# Side-chain replacements in a helical minibinder against Anabaena CcbP

The binder covered a largely helical, acidic surface of CcbP, a bacterial calcium-binding protein from Anabaena, where glutamates and aspartates surround a patch of tyrosines. The starting design had 64 residues and faced this surface with two helices.

Target sequence: MSDMELDEVRENRIKNEIIVDAMDKEDRAMGWYYYLDECLNFPFNAKWTKKGRKGTTPKEKVVEVLGMATEEECLRDMVVEVVEVDGSDEDVFTAKLSELQVLETDEETMEALADWYYWLGRGYKF

Starting binder sequence: MLRELIIILSRILAKLKALRKELRKNPGNEELRRERQRLRRKYFFIKRVYRAAAREERERRRRQ

Folding the sequences together gives this model.
């Protein structure tokens, strides 16, 4: 399902900046990883919604996004390290960017996340 | 040691951000693209060193 309308500015940024040097699917994943790691100004707050089991209410928490996970953890999806707001800062866990709704933050971070959500919304694959 | 690694990582990241702005102006500049690739390799090498050091520090604290 693609609900995202074609955006030529984002298409050009993806092709010419984000995945420009990629030769296979791992290269494309790493292109996104490098772009997001460089452009996202950590930390920032987001609402985390983890899908529950079929037929259950999704769980929802406010988290602080601390950074990208490791390269290995991002080979198939873009994954970040988070900590629950009002939780212990030692209780870091991982979440997919697709599970986050970003709360107000700086424009650079919002624009880079919008590029990623655009990619997902278009249904593109590495 | 962790503090020094963070300072180094922050400096390289600042260079990468500046380079991104230059490449948006001149996307076909191969020298700038090679420099970005070189800086990315350096950045992630140091980041792996940092992650290992942070893991070791955390384990040391848990052993009491």
């Amino acid at each position: 399902m693609s609900d995202m309308e074609l955006d030529e500015v984002r298409e050009n940024r993806i092709k010419n900046e984000i995945i420009v040097d990629a030769m296979d699917k791992e290269d494309r994943a790493m292109g996104w990883y490098y772009y997001l790691d460089e452009c996202l100004n950590f930390p920032f707050n987001a609402k985390w919604t983890k899908k529950g089991r079929k037929g259950t209410t999704p769980k929802e928490k406010v988290v602080e996004v601390l950074g990208m996970a490791t390269e290995e953890e991002c080979l198939r999806d873009m994954v970040v390290e988070v900590v629950e707001v009002d939780g212990s800062d030692e209780d870091v866990f991982t979440a997919k960017l697709s599970e986050l709704q970003v709360l107000e933050t700086d424009e650079e971070t919002m624009e880079a996340l919008a590029d990623w959500y655009y990619w997902l919304g278009r249904g593109y694959k590495f | 040691m962790l503090r020094e690694l963070i300072i180094i990582l922050s400096r390289i990241l600042a260079k990468l951000k500046a380079l991104r702005k230059e490449l948006r102006k001149n996307p076909g500049n191969e020298e700038l693209r090679r420099e970005r690739q070189r800086l990315r390799r350096k950045y992630f090498f140091i980041k792996r060193v940092y992650r290992a050091a942070a893991r070791e520090e955390r384990e040391r604290r848990r052993r009491q």

All structures were predicted, and every binding outcome was computed from them rather than measured. Each variant was made from, and compared with, the best design so far, called the template. Residues belong to the binder unless marked as the target's.

## 1. R24I

R24, on the first helix, formed a salt bridge with target E17 and lay near the like charge of target R13. Judged against the template, the R24I variant's predicted hold was far looser. No reliable pose emerged, possibly because the salt bridge mattered more in this design than the nearby repulsion.

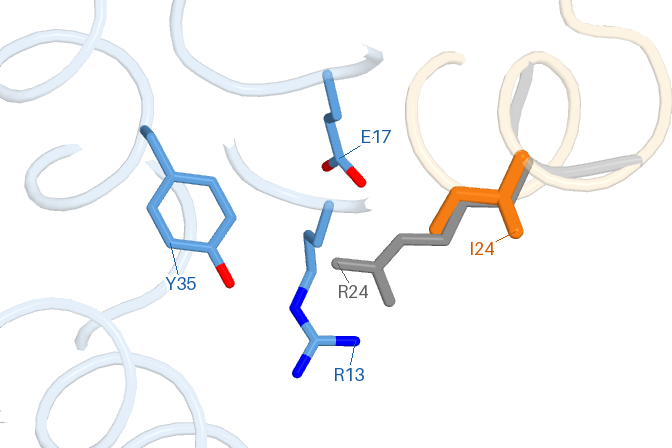
R24I overlaid on the template pose near target R13, E17 and Y35, with the old side chain gray, the new one orange and target residues blue. Throughout, dashed lines are the polar contacts of just the one model drawn; the text counts only contacts that most of the models share.

## 2. R51N

R51, on the second helix, hydrogen-bonded to target Y33 and the target A69 backbone, rested against target T70 and paired with target E71. For R51N, the computed verdict was strongly unfavorable. The binder could not be placed with confidence; asparagine probably lacked the reach and charge to serve this network.

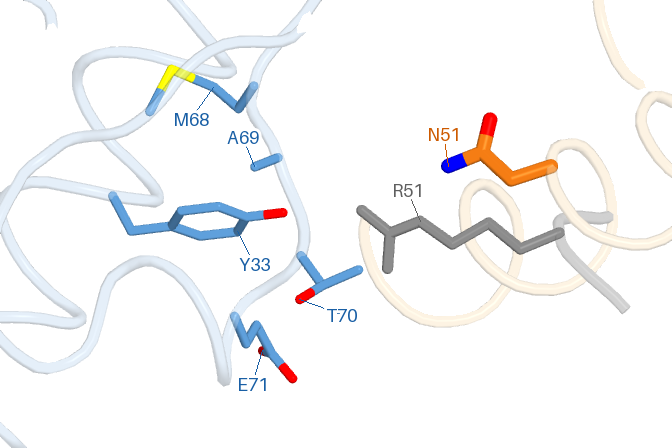
R51N beside target Y33, A69, T70 and E71.

## 3. R40I

R40, on the second helix, lay against target Y34 and formed a salt bridge with target E38. With R40I, recognition was predicted to deteriorate sharply. The pose became uncertain, suggesting that a hydrophobic side chain could not stand in for the charged one.

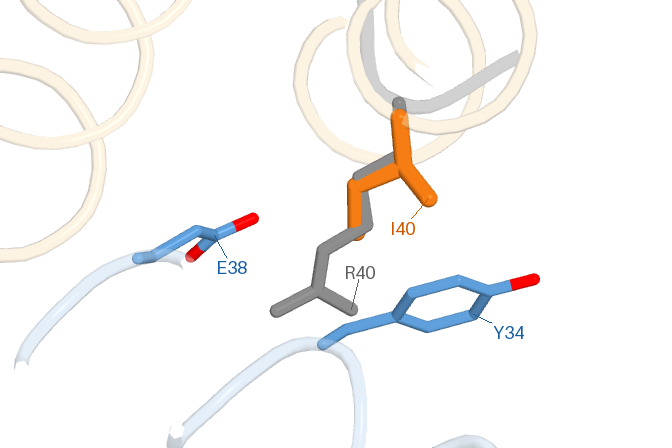
R40I overlaid on the template pose near target Y34 and E38.

## 4. R40Y

R40Y put an aromatic ring in place of the same arginine, beside target Y34 and E38. The change seemed to hurt modelled binding. Tyrosine still touched target Y34 but offered target E38 only a hydrogen bond, probably a poor substitute for an ion pair. R20 also lost its salt bridge with target E108.

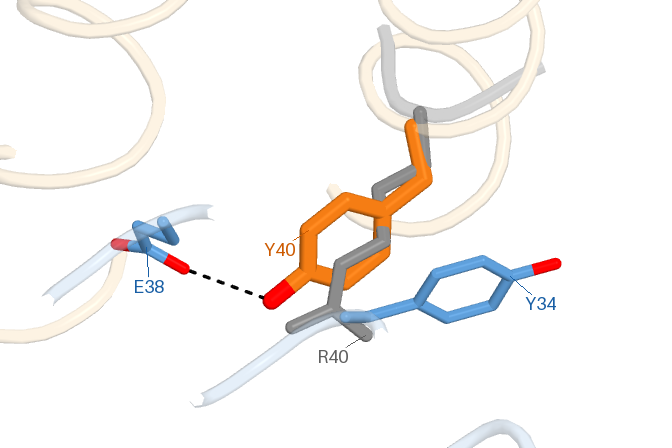
R40Y beside target Y34 and E38.

## 5. I6E, L19K and F44E

I6 and L19 had no consistent target contact, whereas F44, on the second helix, sat among target Y33, Y34, D37 and E71. The variant carrying I6E, L19K and F44E was a weaker predicted binder. E44 touched only target Y34, and R36 displaced R40 as the ionic partner of target E38. Lost packing may have contributed, but no replacement was isolated.

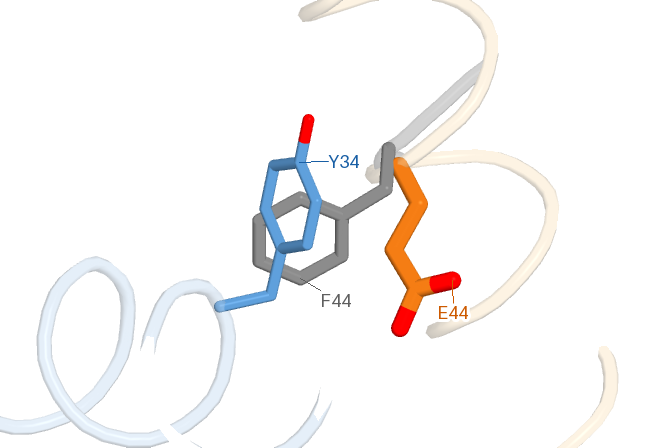
F44E near target Y34, with the old binder overlaid on the new pose.

## 6. K17D, R40N and F44L

K17, on the first helix, hydrogen-bonded to target N41, while R40 paired with target E38 and F44 covered target Y33 and Y34. Introduced together, K17D, R40N and F44L severely impaired predicted binding. No dependable pose remained, plausibly because two positive charges were removed and a negative one added opposite an acidic surface.

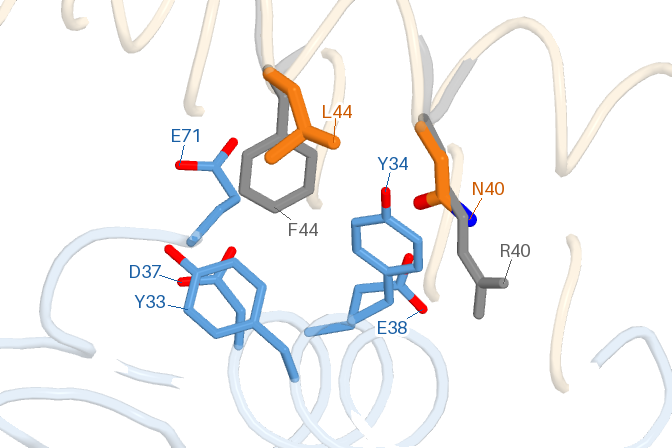
F44L and R40N overlaid on the template pose near target Y33, Y34, D37 and E38.

## 7. R40E, F44N and K47Q

R40E, F44N and K47Q altered the residues facing target E38, the tyrosine patch and target D37, respectively. Against the template, the modelled grip was much looser. The placement was unresolved; likely causes included the removal of salt bridges and repulsion between E40 and target E38.

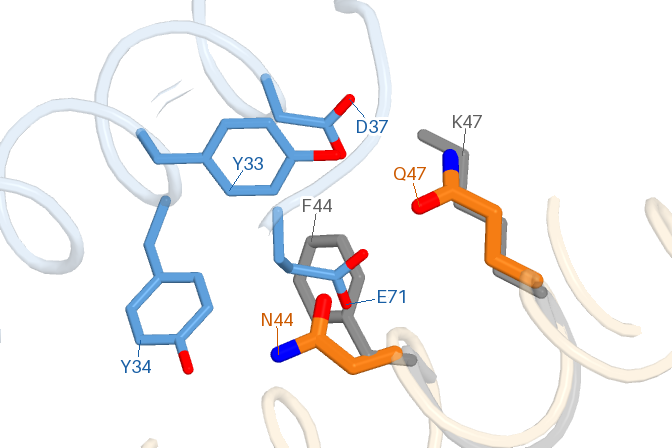
F44N and K47Q overlaid on the template pose near target Y33, Y34, D37 and E71.

## 8. L13R

L13, on the first helix, leaned on target E38. For L13R, the predicted verdict was about neutral, and the template was kept. Arginine added hydrogen bonds to target N41 and the backbone of target D37, E38 and L40, while K17 paired with target E108. The contacts did not explain the absence of a gain.

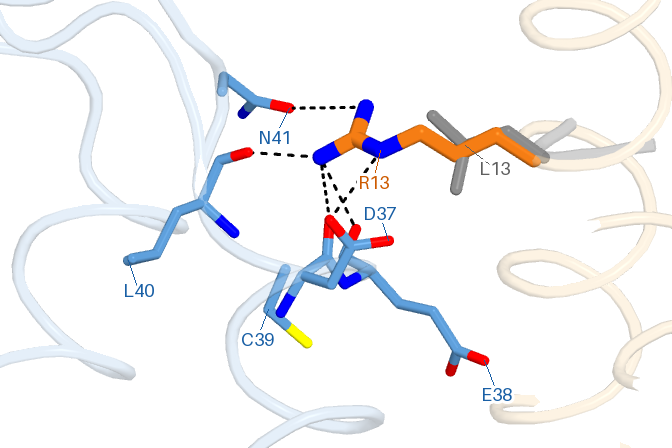
L13R beside target D37, E38, L40 and N41.

## 9. R40N

R40N, this time alone, replaced the arginine that engaged target Y34 and E38. Recognition was expected to deteriorate greatly. No reliable pose was found, again suggesting a need for a long, positive side chain here.

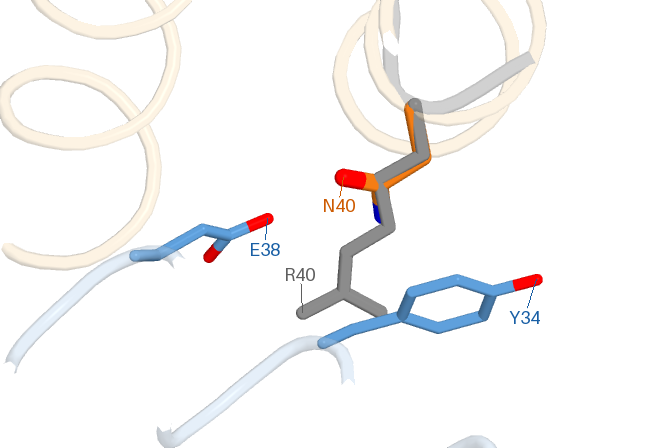
R40N overlaid on the template pose near target Y34 and E38.

## 10. L16V, R36L and F44E

L16 touched target E38, R36 paired with target D21, and F44 covered the tyrosine patch. Combining L16V, R36L and F44E seemed to hurt badly in the prediction. The binder had no well-defined placement, perhaps because packing and an ion pair were removed together.

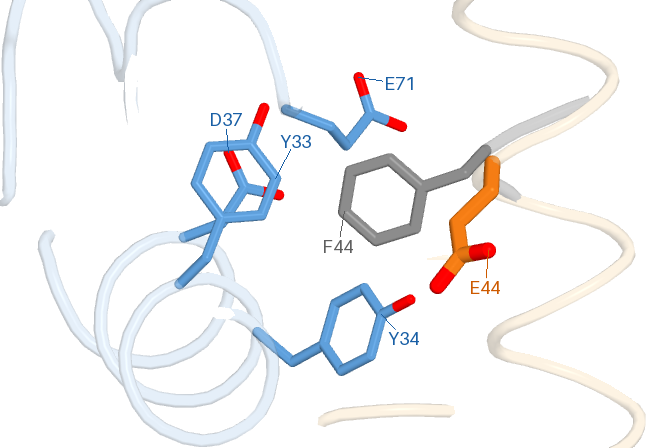
F44E overlaid on the template pose near target Y33, Y34, D37 and E71.

## 11. R11E, R24I and F44E

R11 had no lasting target contact, R24 paired with target E17, and F44 lay on the tyrosine patch. With R11E, R24I and F44E, the variant was a far stronger predicted binder and became the template.

The pose shifted. I24 rested on target E17, Y43 reached target D37, and E44 hydrogen-bonded to target Y33 despite lying near the like charges of target D37 and E71. E11 made no steady contact. Since R24I alone and F44E in other combinations had fared poorly, the gain may have depended on the combination and the altered pose. The contacts did not single out a cause.

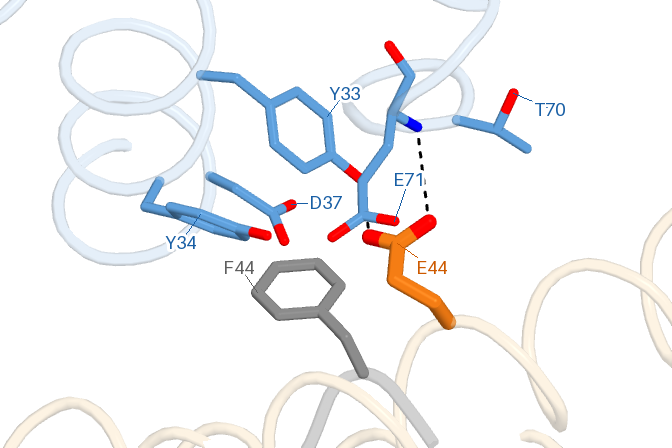
F44E beside target Y33, Y34, D37, T70 and E71.

## 12. R48Y

In the new template, R48 on the second helix formed a salt bridge with target E72. When introduced, R48Y impaired computed binding. Tyrosine found no steady partner, and the contacts of Y43 with target D37 and R51 with target T70 disappeared. Losing the ion pair probably loosened this stretch of helix.

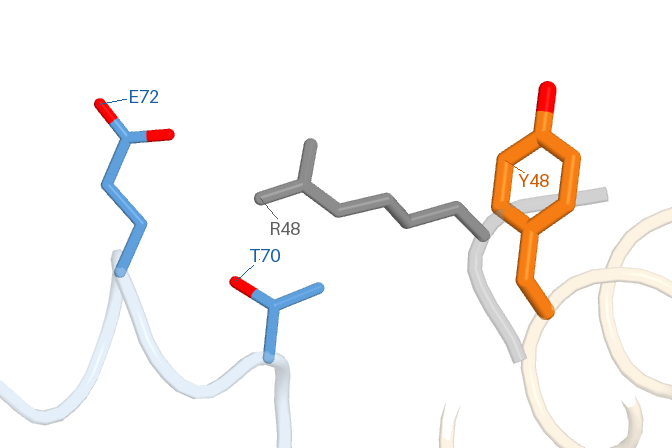
R48Y beside target T70 and E72.

## 13. Y43R

Y43, on the second helix, lay against target D37. Compared with the template, the Y43R variant's predicted hold was firmer, and it became the next template. R43 formed a salt bridge with target D37, probably suiting that carboxylate better than a neutral ring had. K17 and R51 gained hydrogen bonds to the target backbone, while K47 lost its own.

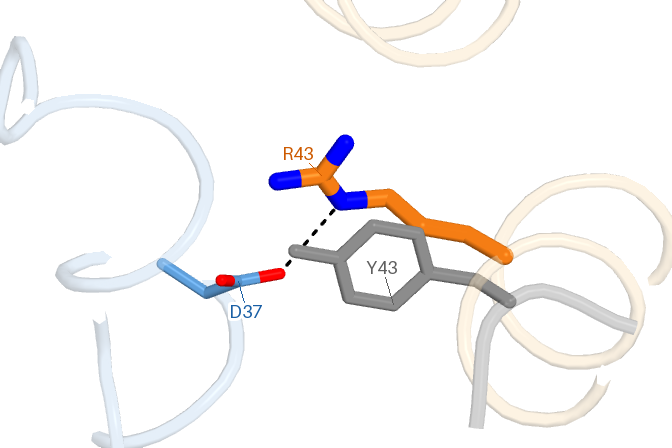
Y43R beside target D37.

## 14. K17L

K17 now hydrogen-bonded to target N41 and the target E38 backbone, and paired with target E108. For K17L, the modelled verdict was strongly unfavorable. The pose was no longer reliable, presumably because leucine could supply none of these polar interactions.

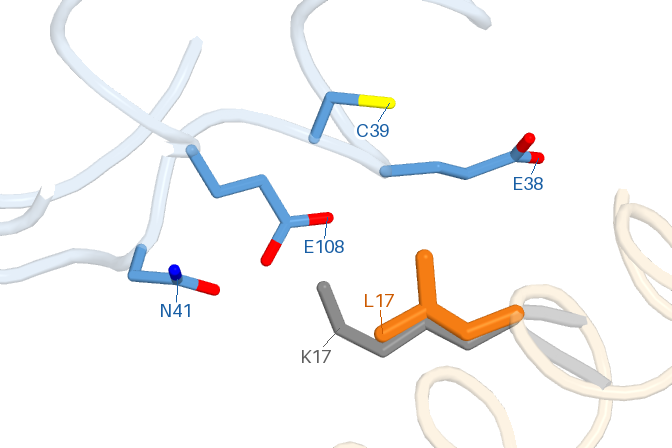
K17L overlaid on the template pose near target E38, N41 and E108.

## 15. L13Y

L13 still rested against target E38. With L13Y, recognition was predicted to deteriorate. Tyrosine kept that contact and added a hydrogen bond to target D37, but distant R61 lost its salt bridge with target E90. The ring may have nudged the binder, though the local contacts did not explain the decline.

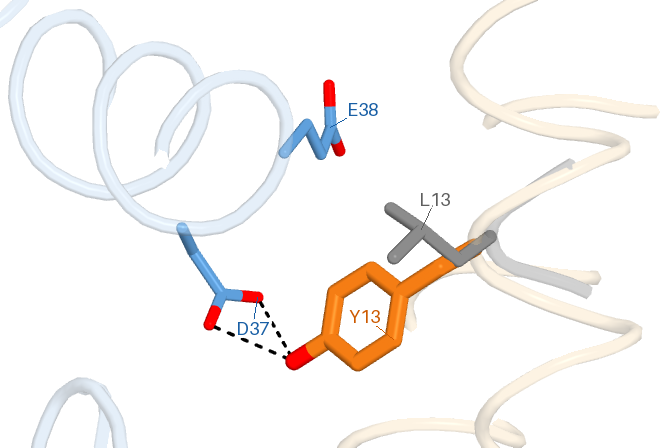
L13Y beside target D37 and E38.

## 16. R40Y

R40Y was made again in the current template, where R40 still engaged target Y34 and E38. The change seemed to hurt predicted binding severely. Unlike in variant 4, no trustworthy pose emerged, which reinforced the inference that target E38 needed a positive partner here.

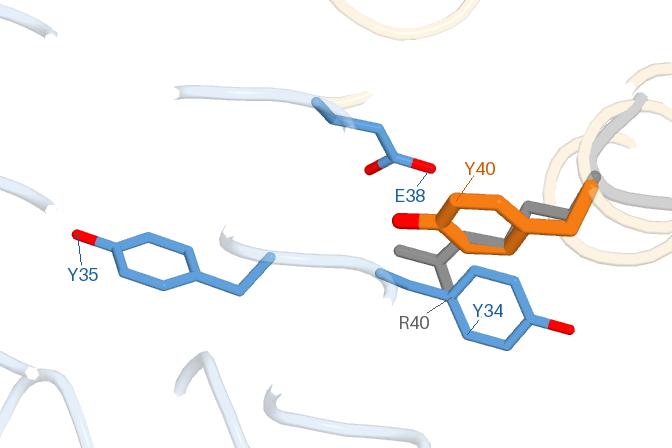
R40Y overlaid on the template pose near target Y34, Y35 and E38.

## 17. R20N, I24L and E44D

R20 paired with target E17 and E38 and touched target Y35 and C39; I24 contacted target E17, and E44 hydrogen-bonded to target Y33. The variant with R20N, I24L and E44D was a much weaker computed binder. Its placement was uncertain. R20N was the most drastic change chemically, but its effect could not be separated from the others.

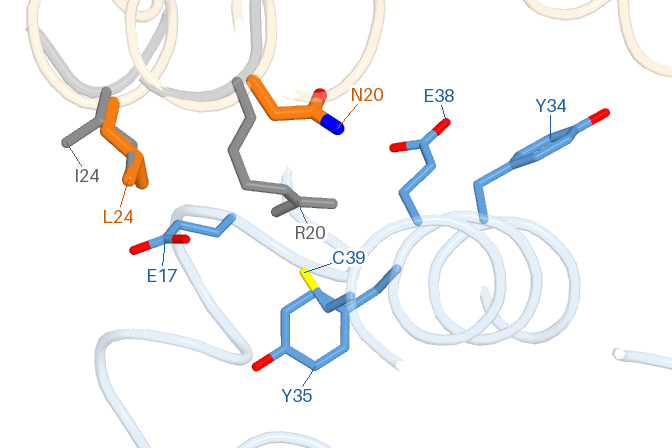
R20N and I24L overlaid on the template pose near target E17, Y35, E38 and C39.

## 18. L16Y

L16, on the first helix, sat against target E38. In this binder, L16Y greatly impaired predicted binding. No convincing pose was obtained, perhaps because the larger ring did not fit the space leucine had occupied.

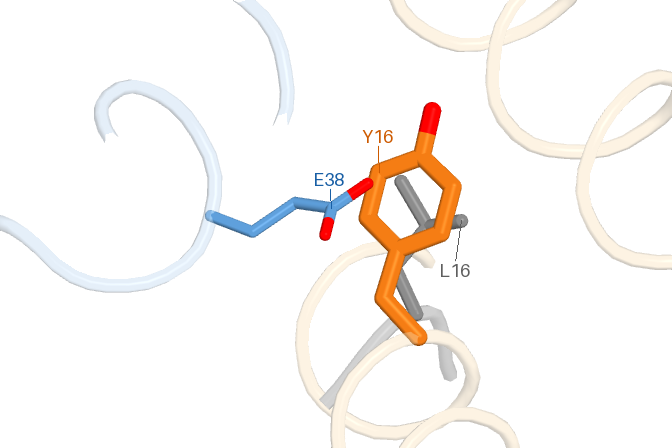
L16Y beside target E38.

## 19. R61M

R61, near the binder's C-terminus, formed a salt bridge with E90 in a target loop. Judged against the template, the R61M variant's predicted hold was neither clearly firmer nor looser, and the template was kept. Methionine made no steady contact, suggesting that this peripheral ion pair contributed little.

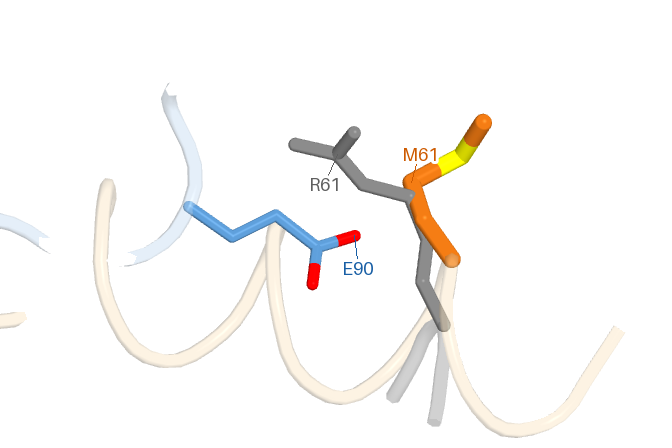
R61M beside target E90.

## The final design and what the predictions favored

The best design came from variant 13. It carried R11E, R24I, Y43R and F44E and was predicted to bind far better than the start, with a confidently modelled interface.

Final binder sequence: MLRELIIILSEILAKLKALRKELIKNPGNEELRRERQRLRRKREFIKRVYRAAAREERERRRRQ

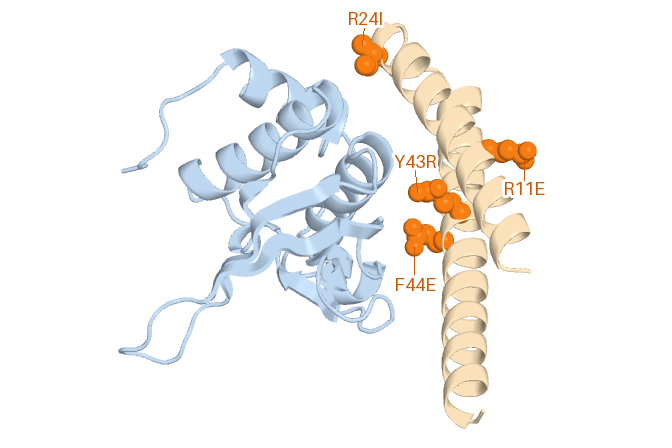
The final complex, with the target pale blue, the binder pale orange and side chains that differ from the start as orange spheres.

The predictions favored long, positive side chains aimed at particular target carboxylates: R40 at target E38, K17 at target E108 and R43 at target D37. Every replacement of R40 lowered predicted binding. Arginine was also preferred, in the templates tested, at position 48 and at position 51, where it finally engaged target E81 and the target M68 backbone. R20, R33 and K47 supplied further salt bridges but were never replaced alone.

Beside target E38, the predictions preferred leucine to tyrosine at positions 13 and 16, although position 13 tolerated arginine. Peripheral position 61 tolerated methionine. More positive charge was not always better: E11, I24 and E44 were favored as a set, with no evidence that any would help alone. Overall, the models favored keeping that set together and avoiding neutral or acidic replacements at the central basic positions, particularly 17, 40 and 51.